Ribosome-binding factor A is a bacterial protein that assists the maturation of the small ribosomal subunit. The site considered here is a group of beta strands with their adjoining loops and helices, and the binder is a nanobody of 122 residues.

Target sequence: MKRHRIERHETLIHRVINEYLIREGKSFLKKEFVTIMGIKLSPDLSIALIYISALDNSKSEFVEKAMHDRKKDIKNFISRSIGKKIRKIPDIKFIIDSTEHEASRINKILSDLNTSSKK

Starting nanobody: QVQLVESGGALVQPGGSLRLSCAASGFTSPYGITRWYRQAPGKEREWVATISFLGGRTAYEDSVKGRFTISRDDARNTVYLQMNSLKPEDTAVYYCAKKWFDPAAFWLKTSWGQGTQVTVSS

Backbone model:
């Protein structure tokens, strides 16, 4: 089923990003830690939404910026690690403190992408 | 649906020890973070300790470092706070909170327990 394949890809991406954070996190997060809370991958594999939380909640803005600045390197690491196991490397977006309003907007964007990918 | 229940609060003498438990039920994802908070009468709720589900990473507020240890037992879906060398200023209601991702709602949620009272006095 298509849903199970998407979930398998989400699990692989989660593991790879956690491995990257273990190996490289100290160099750009300094003393802070981030936890991957969940991943939502679009059905066409074009976008991965990575929900994160800072271990120290007061450092969320720093962590969000630091993760965003590392996006290119993280995508390269995903490609080297599991590029042969997935059809394409998605663009990634980190989401740290979603509000109900922002969550509704994101769900609409994902729904629109899902409808387009059916074609 | 999801539920957190704290237990283990008690009256204890200064220098004593307690272990608090935060039992979780109804959660469908292994990912998330659990935090302990405390609130003394007339004060704001303050963060005490954090543990991540994967990797077991922990963090502590400065005044409890070396005295408190947060840990988890995944088989029992329970997070613990071991409190040693307790001081009168540790007196508070202790709450556990779990931040987790709800894939149906596509947002991060926080669930809270009802709290357990810790009193440190002679």
């Amino acid at each position: 089923m298509k849903r199970h394949r998407i979930e398998r890809h989400e699990t692989l991406i989660h593991r790879v990003i956690n491995e990257y954070l273990i190996r490289e996190g100290k160099s750009f997060l300094k003393k802070e830690f981030v936890t991957i809370m969940g991943i939502k991958l679009s059905p066409d594999l074009s976008i991965a939404l990575i929900y994160i939380s800072a271990l120290d909640n007061s450092k969320s803005e720093f962590v969000e910026k630091a993760m965003h600045d590392r996006k290119k390197d993280i995508k390269n690491f995903i490609s080297r690690s599991i590029g042969k196991k997935i059809r394409k490397i998605p663009d990634i977006k980190f989401i740290i403190d979603s509000t109900e309003h922002e969550a509704s907007r994101i769900n609409k964007i994902l729904s629109d992408l899902n409808t387009s990918s059916k074609k | 649906q999801v539920q957190l229940v704290e237990s283990g609060g008690a009256l204890v003498q200064p220098g004593g020890s307690l272990r608090l438990s935060c039992a979780a039920s109804g959660f469908t994802s292994p990912y998330g973070i659990t935090r302990w908070y405390r609130q003394a009468p007339g004060k704001e709720r303050e963060w005490v300790a954090t543990i991540s589900f994967l990797g077991g990473r922990t963090a502590y507020e400065d005044s409890v470092k070396g005295r408190f240890t947060i840990s988890r037992d995944d088989a029992r879906n329970t997070v613990y706070l071991q409190m040693n060398s307790l001081k009168p200023e540790d007196t508070a209601v202790y709450y556990c909170a779990k931040k987790w991702f709800d894939p149906a709602a596509f947002w991060l949620k926080t669930s809270w327990g009802q709290g357990t009272q810790v009193t440190v006095s002679s």

Residues are numbered sequentially along each chain, without an antibody numbering scheme. All structures and binding outcomes described here are computed, and none comes from an experiment.

On the target, the strands present T35, M37, G38, K40, Y51 and S53. Loops contribute F33, L55, N57, D97 and S98, while helices supply H14, N18, E100, A103, N107 and L110. The nanobody's CDR1 and CDR2 lie mainly around target T35 and L55, and its CDR3 reaches across the strands to the C-terminal helix. Each design makes one mutation in the best design so far, initially the starting nanobody.

Were the binder to take on A59Y in CDR2, the predicted result would be a loss of binding. The alanine rests against target L55, whereas the tyrosine variant cannot be placed reliably on the target. The ring may be too large for this spot, though no dependable structure shows it.

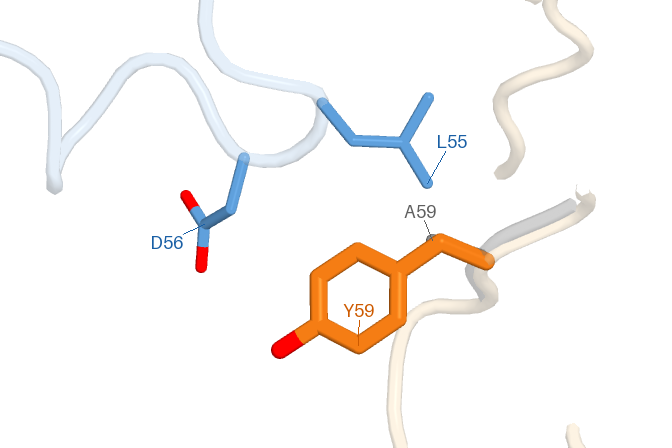
A59Y laid onto the earlier design's pose, with the old side chain in gray, the new one in orange, and target L55 and D56 in blue. Here and below, any dashes link polar atoms that lie close in one sampled model; the text follows the consensus of the predictions, so the two can differ.

Relative to the starting nanobody, F101I in CDR3 leaves the modelled association about the same. Isoleucine covers target M37, G38 and Y51 as phenylalanine does, although binder F106 loses its contact with target N107. An aromatic ring thus seems dispensable in this setting, but with nothing gained, F101 stays.

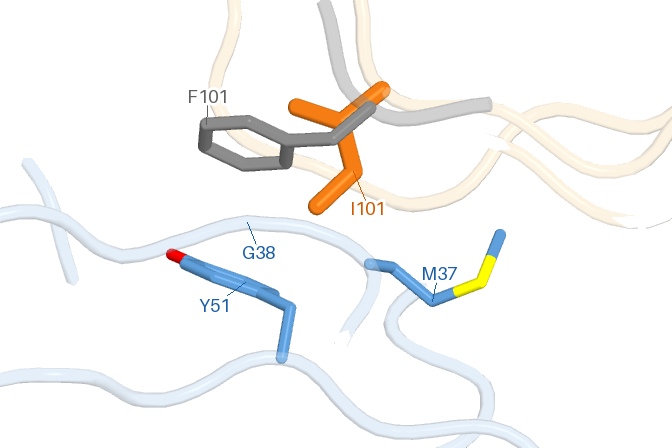
F101I beside target M37, G38 and Y51.

The CDR3 mutation F106T is expected to bind worse than the starting nanobody. Phenylalanine lies against target K40, N107 and L110, and its backbone forms a hydrogen bond to Y51. With threonine, the binder's position becomes uncertain, so the loss of nonpolar surface is only a possible explanation.

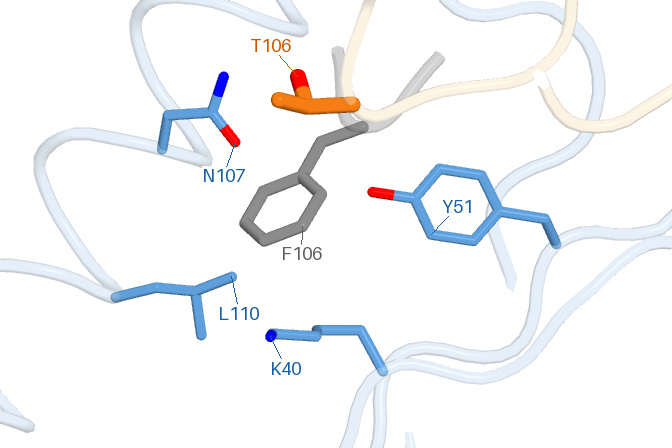
F106T laid onto the earlier pose, with target K40, Y51, N107 and L110.

If the binder took on T58M in CDR2, predicted binding would fall. Threonine only grazes target L55, and the methionine variant yields no trustworthy arrangement of the complex. So marginal a contact does not explain the loss.

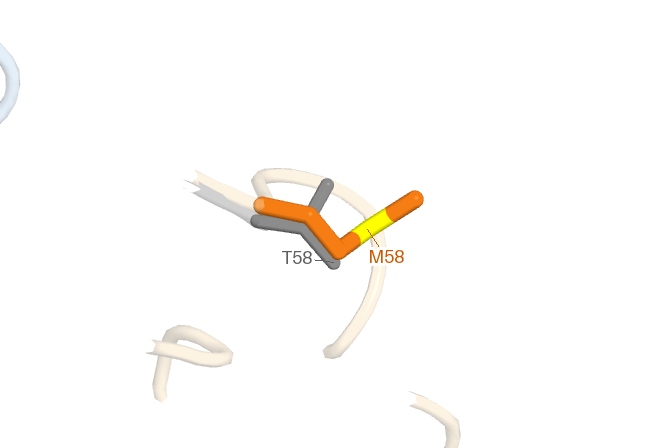
T58M laid onto the earlier pose, with no target residue near enough to draw.

Compared with the starting nanobody, Y31F in CDR1 hardly alters the computed association. Tyrosine leans on target H14, while phenylalanine keeps no steady contact, and binder F106 again slips from target N107. The contact with H14 appears to contribute little, and the mutation is not carried forward.

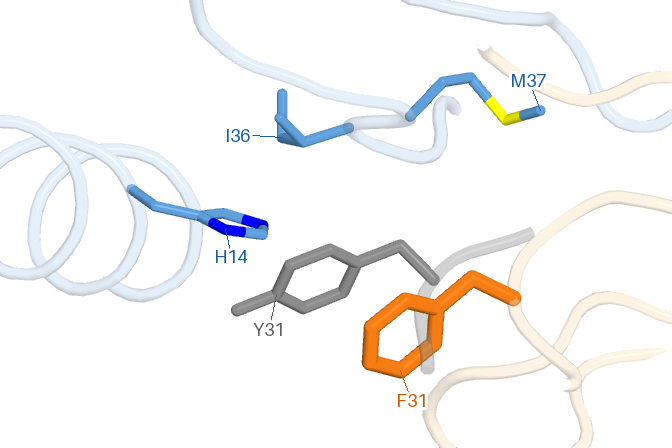
Y31F with target H14, I36 and M37.

F106P in CDR3 is predicted to bind far better than the starting nanobody. Proline touches target N107 but gives up the phenylalanine's contacts with K40, Y51 and L110. Elsewhere in the loop, the backbone of binder P103 gains a hydrogen bond to target K40, and binder L108 forms one with target S98, backbone to backbone.

Proline restricts the shapes a chain can adopt, so it may hold CDR3 in a conformation that suits the site. That would explain why it succeeds where threonine, also small, does not. This becomes the best design so far.

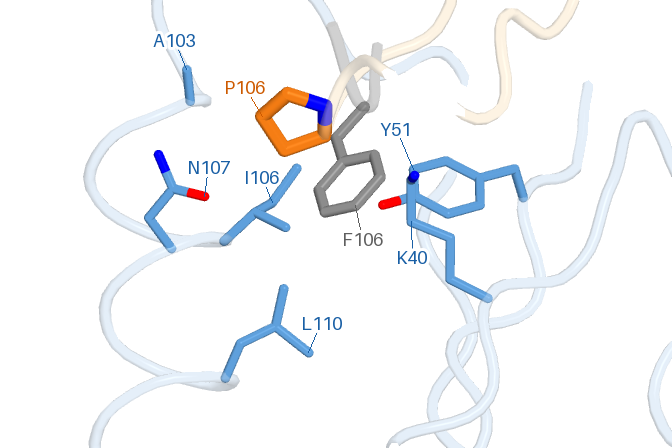
F106P among target K40, Y51, A103, I106, N107 and L110.

Were this design to take on W107R in CDR3, the result would be an improvement in predicted binding. Tryptophan spreads over target S98, T99, E100 and A103. Arginine keeps the contact with A103 and forms a salt bridge with E100, which suggests that a complementary charge suits this acidic spot better than a broad ring.

The backbone hydrogen bonds just gained by binder P103 and L108 disappear, but binder K99 settles against target S53 and the backbone of binder A105 bonds to target N107. The best design so far is now F106P/W107R.

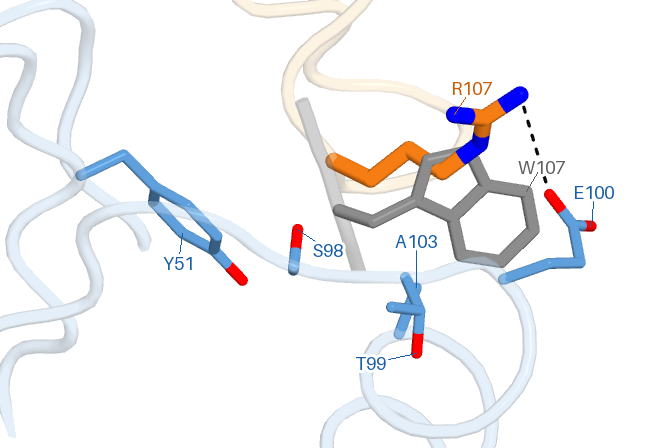
W107R with target Y51, S98, T99, E100 and A103.

Relative to F106P/W107R, I33W in CDR1 weakens the modelled association. Isoleucine fits against target T35, M37 and S53. Tryptophan leaves M37, extends to V34, A54 and L55, and makes hydrogen bonds to S53 and the backbone of A54. However, binder K99 loses its own bond to S53, and binder L54 and R57 part from target N18 and L55, respectively. The large ring seems to make its contacts at its neighbours' expense.

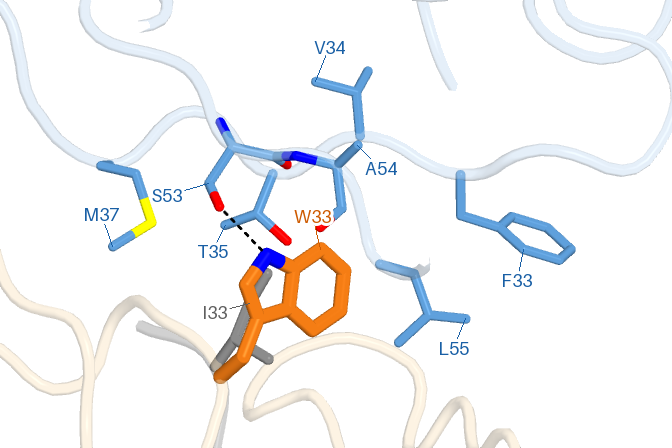
I33W among target F33, V34, T35, M37, S53, A54 and L55.

K99V in CDR3 is expected to bind worse than the best design so far. Lysine runs along target M37 and S53 and donates a hydrogen bond to the serine. Valine touches M37 and D97 but has no polar tip for that bond. Binder R35 picks up a hydrogen bond to S53 and a salt bridge with D97, apparently too little to compensate, as binder I33, L54 and A105 also lose contacts.

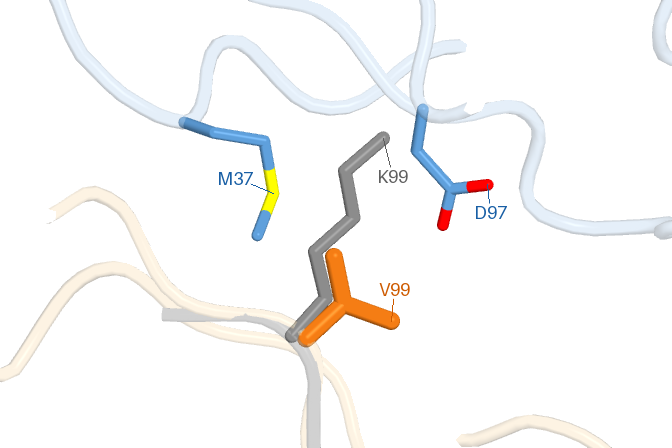
K99V with target M37 and D97, the old binder laid onto the new pose.

If the binder acquired L108D in CDR3, the predicted loss of binding would be large. Leucine lies against target M37 and Y51, and aspartate retains only Y51. The hydrogen bonds from binder K99 to target S53 and from binder A105 to target N107 vanish, although binder R35 and W47 gain contacts around target N57. The likely cost is that of replacing hydrophobic packing with a charge partly shielded from water, close to the acidic target D97.

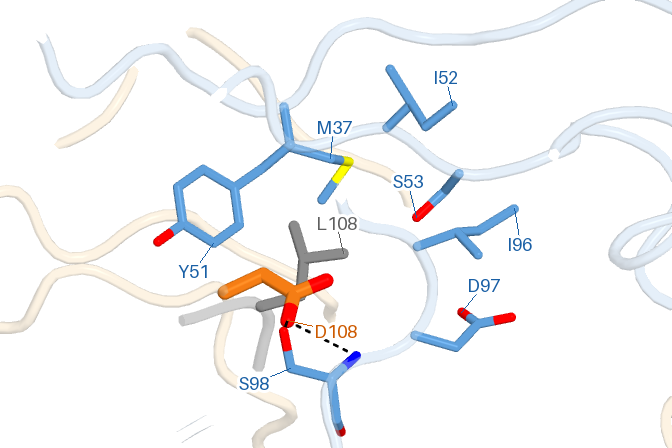
L108D with target M37, Y51, I52, S53, I96, D97 and S98.

Against the best design so far, F101S in CDR3 greatly weakens the computed association. Phenylalanine covers target M37, G38 and Y51, while the serine variant has no reliably defined binding position. A small polar side chain presumably leaves this largely nonpolar patch uncovered.

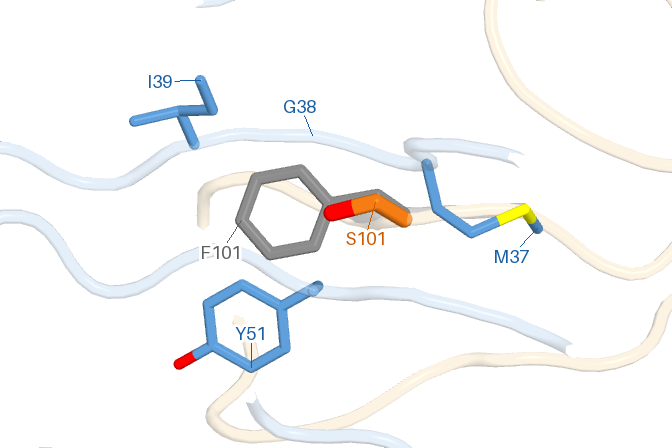
F101S laid onto the earlier pose, with target M37, G38, I39 and Y51.

T58Y in CDR2 is predicted to bind about as well as the best design so far. Tyrosine, like threonine, only brushes target L55. Binder K99 and L108 gain contact with target D97, while binder A105 loses its bond to target N107 and binder R107 leaves target A103. These changes may offset one another, and T58 is kept.

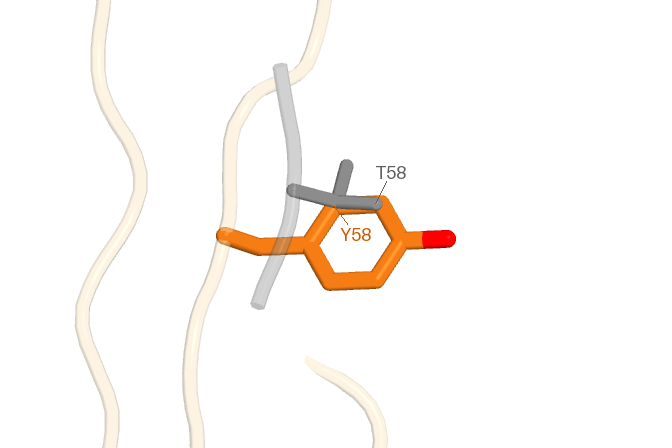
T58Y, with no target residue near enough to draw.

Were the binder to take on L54V in CDR2, predicted binding would be essentially unchanged. Leucine rests on target N18, which the shorter valine scarcely reaches, and the backbone of binder L108 gains a hydrogen bond to target S98. The N18 contact seems to be minor or easily compensated, and leucine remains.

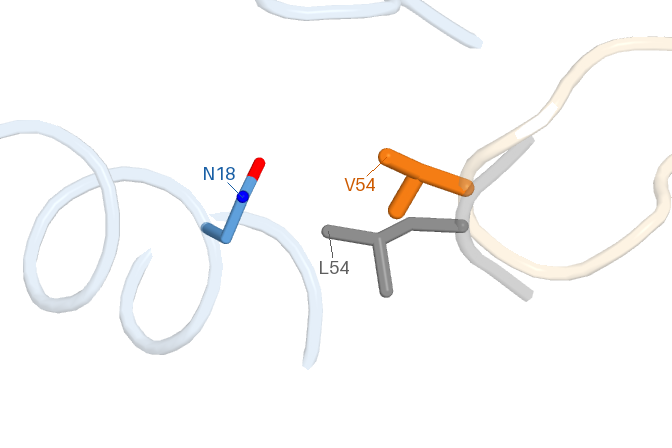
L54V beside target N18.

Relative to the best design so far, S52Y in CDR2 weakens the modelled association. Serine makes only glancing contact with target T35 and L55, whereas tyrosine presses against L55 and bonds to its backbone. The whole binder shifts, and although its L108 reaches target D97, its I33 leaves target S53 and its R35 loses hydrogen bonds to target A54 and N57. A small residue here probably lets CDR1 sit closely on the target.

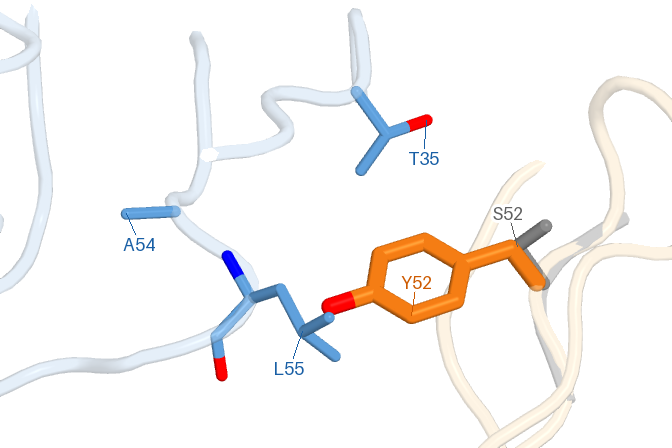
S52Y with target T35, A54 and L55, the old binder laid onto the new pose.

K99Y in CDR3 is expected to bind far worse than the best design so far. Tyrosine still meets target M37 and S53 but lacks lysine's hydrogen bond to the serine. Binder I33 also loses contact with S53, and binder R35 loses its bond to the backbone of target A54. Together with K99V, this suggests a need for a slender, flexible side chain with a charged tip.

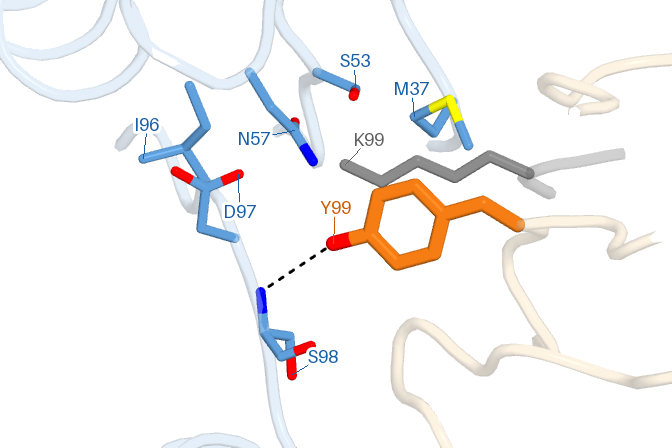
K99Y among target M37, S53, N57, I96, D97 and S98.

If the binder took on F101V in CDR3, predicted binding would fall sharply. Valine touches target M37, G38 and Y51, as phenylalanine does. However, binder K99 loses its hold on target S53 and binder A105 its bond to target N107, while binder A59 and L108 gain contacts with target L55 and D97, respectively.

Valine may be too small to fill this space without disturbing the loop. Isoleucine is tolerated in the starting nanobody, but CDR3 differs there, so size alone may not account for the contrast.

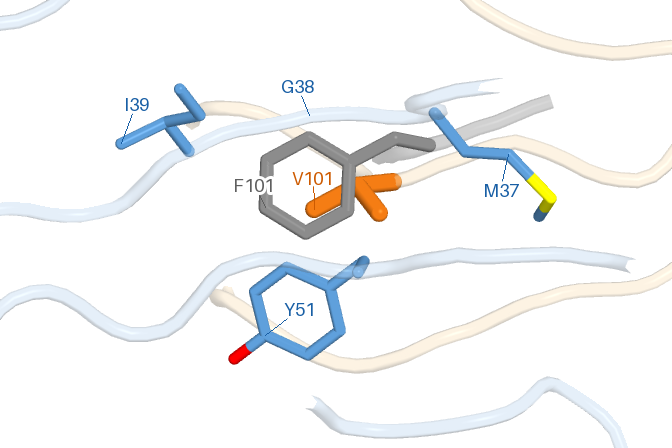
F101V with target M37, G38, I39 and Y51.

Compared with the best design so far, R35K in CDR1 weakens the computed association. Arginine forms hydrogen bonds with target N57 and the backbone of A54 and L55, while lysine merely skims N57. Binder R57 and A105 also lose their contacts with target L55 and N107, respectively. Since the charge is preserved, the difference probably lies in arginine's reach and its ability to bond to several acceptors at once.

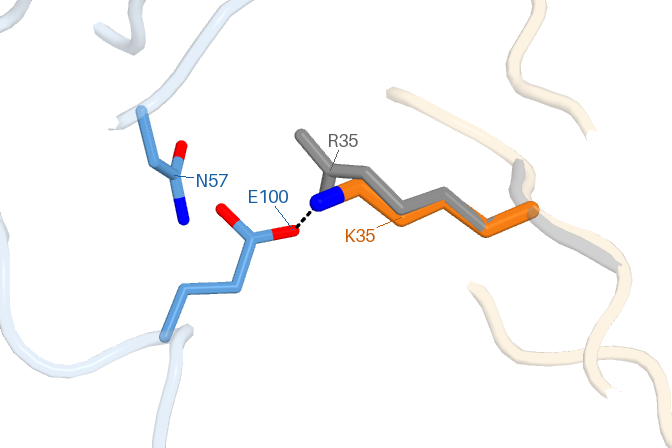
R35K with target N57 and E100, the old binder laid onto the new pose.

The best design overall is F106P/W107R. It is predicted to bind far better than the starting nanobody, and its interface is modelled with moderate confidence.

Final sequence: QVQLVESGGALVQPGGSLRLSCAASGFTSPYGITRWYRQAPGKEREWVATISFLGGRTAYEDSVKGRFTISRDDARNTVYLQMNSLKPEDTAVYYCAKKWFDPAAPRLKTSWGQGTQVTVSS

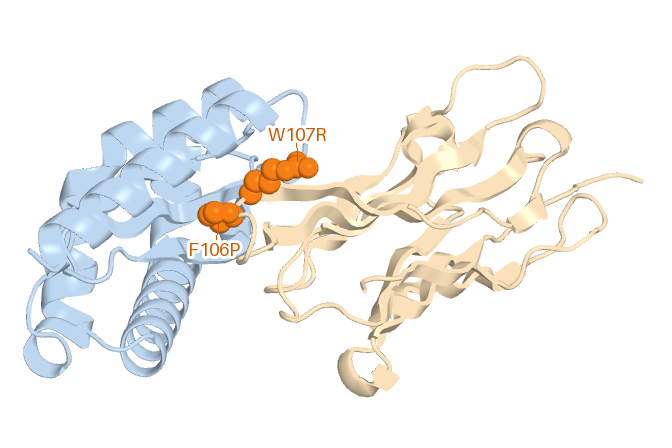
The whole final complex, with the target in pale blue, the binder in pale orange, and the side chains changed by F106P/W107R as orange spheres.

The predictions favor a binder that covers target M37 and Y51 with sizeable hydrophobic side chains, here F101 and L108. Beside this patch they favor specific polar partners: lysine at binder position 99 for target S53, and arginine at 35 for target A54, L55 and N57. Toward the C-terminal helix, the preferred binder residues are proline at 106, probably for loop shape, and arginine at 107 to pair with target E100.

Binder positions 31 and 54 tolerate the conservative changes tried, and 58 accepts tyrosine but not methionine. The changes to avoid, by these predictions, are serine or valine at 101, a negative charge at 108, threonine at 106, valine or tyrosine at 99, lysine at 35, and bulky aromatic rings at 33, 52 and 59. At this site, added contacts seem to be of little help when they displace the hydrogen bonds of binder R35 and K99.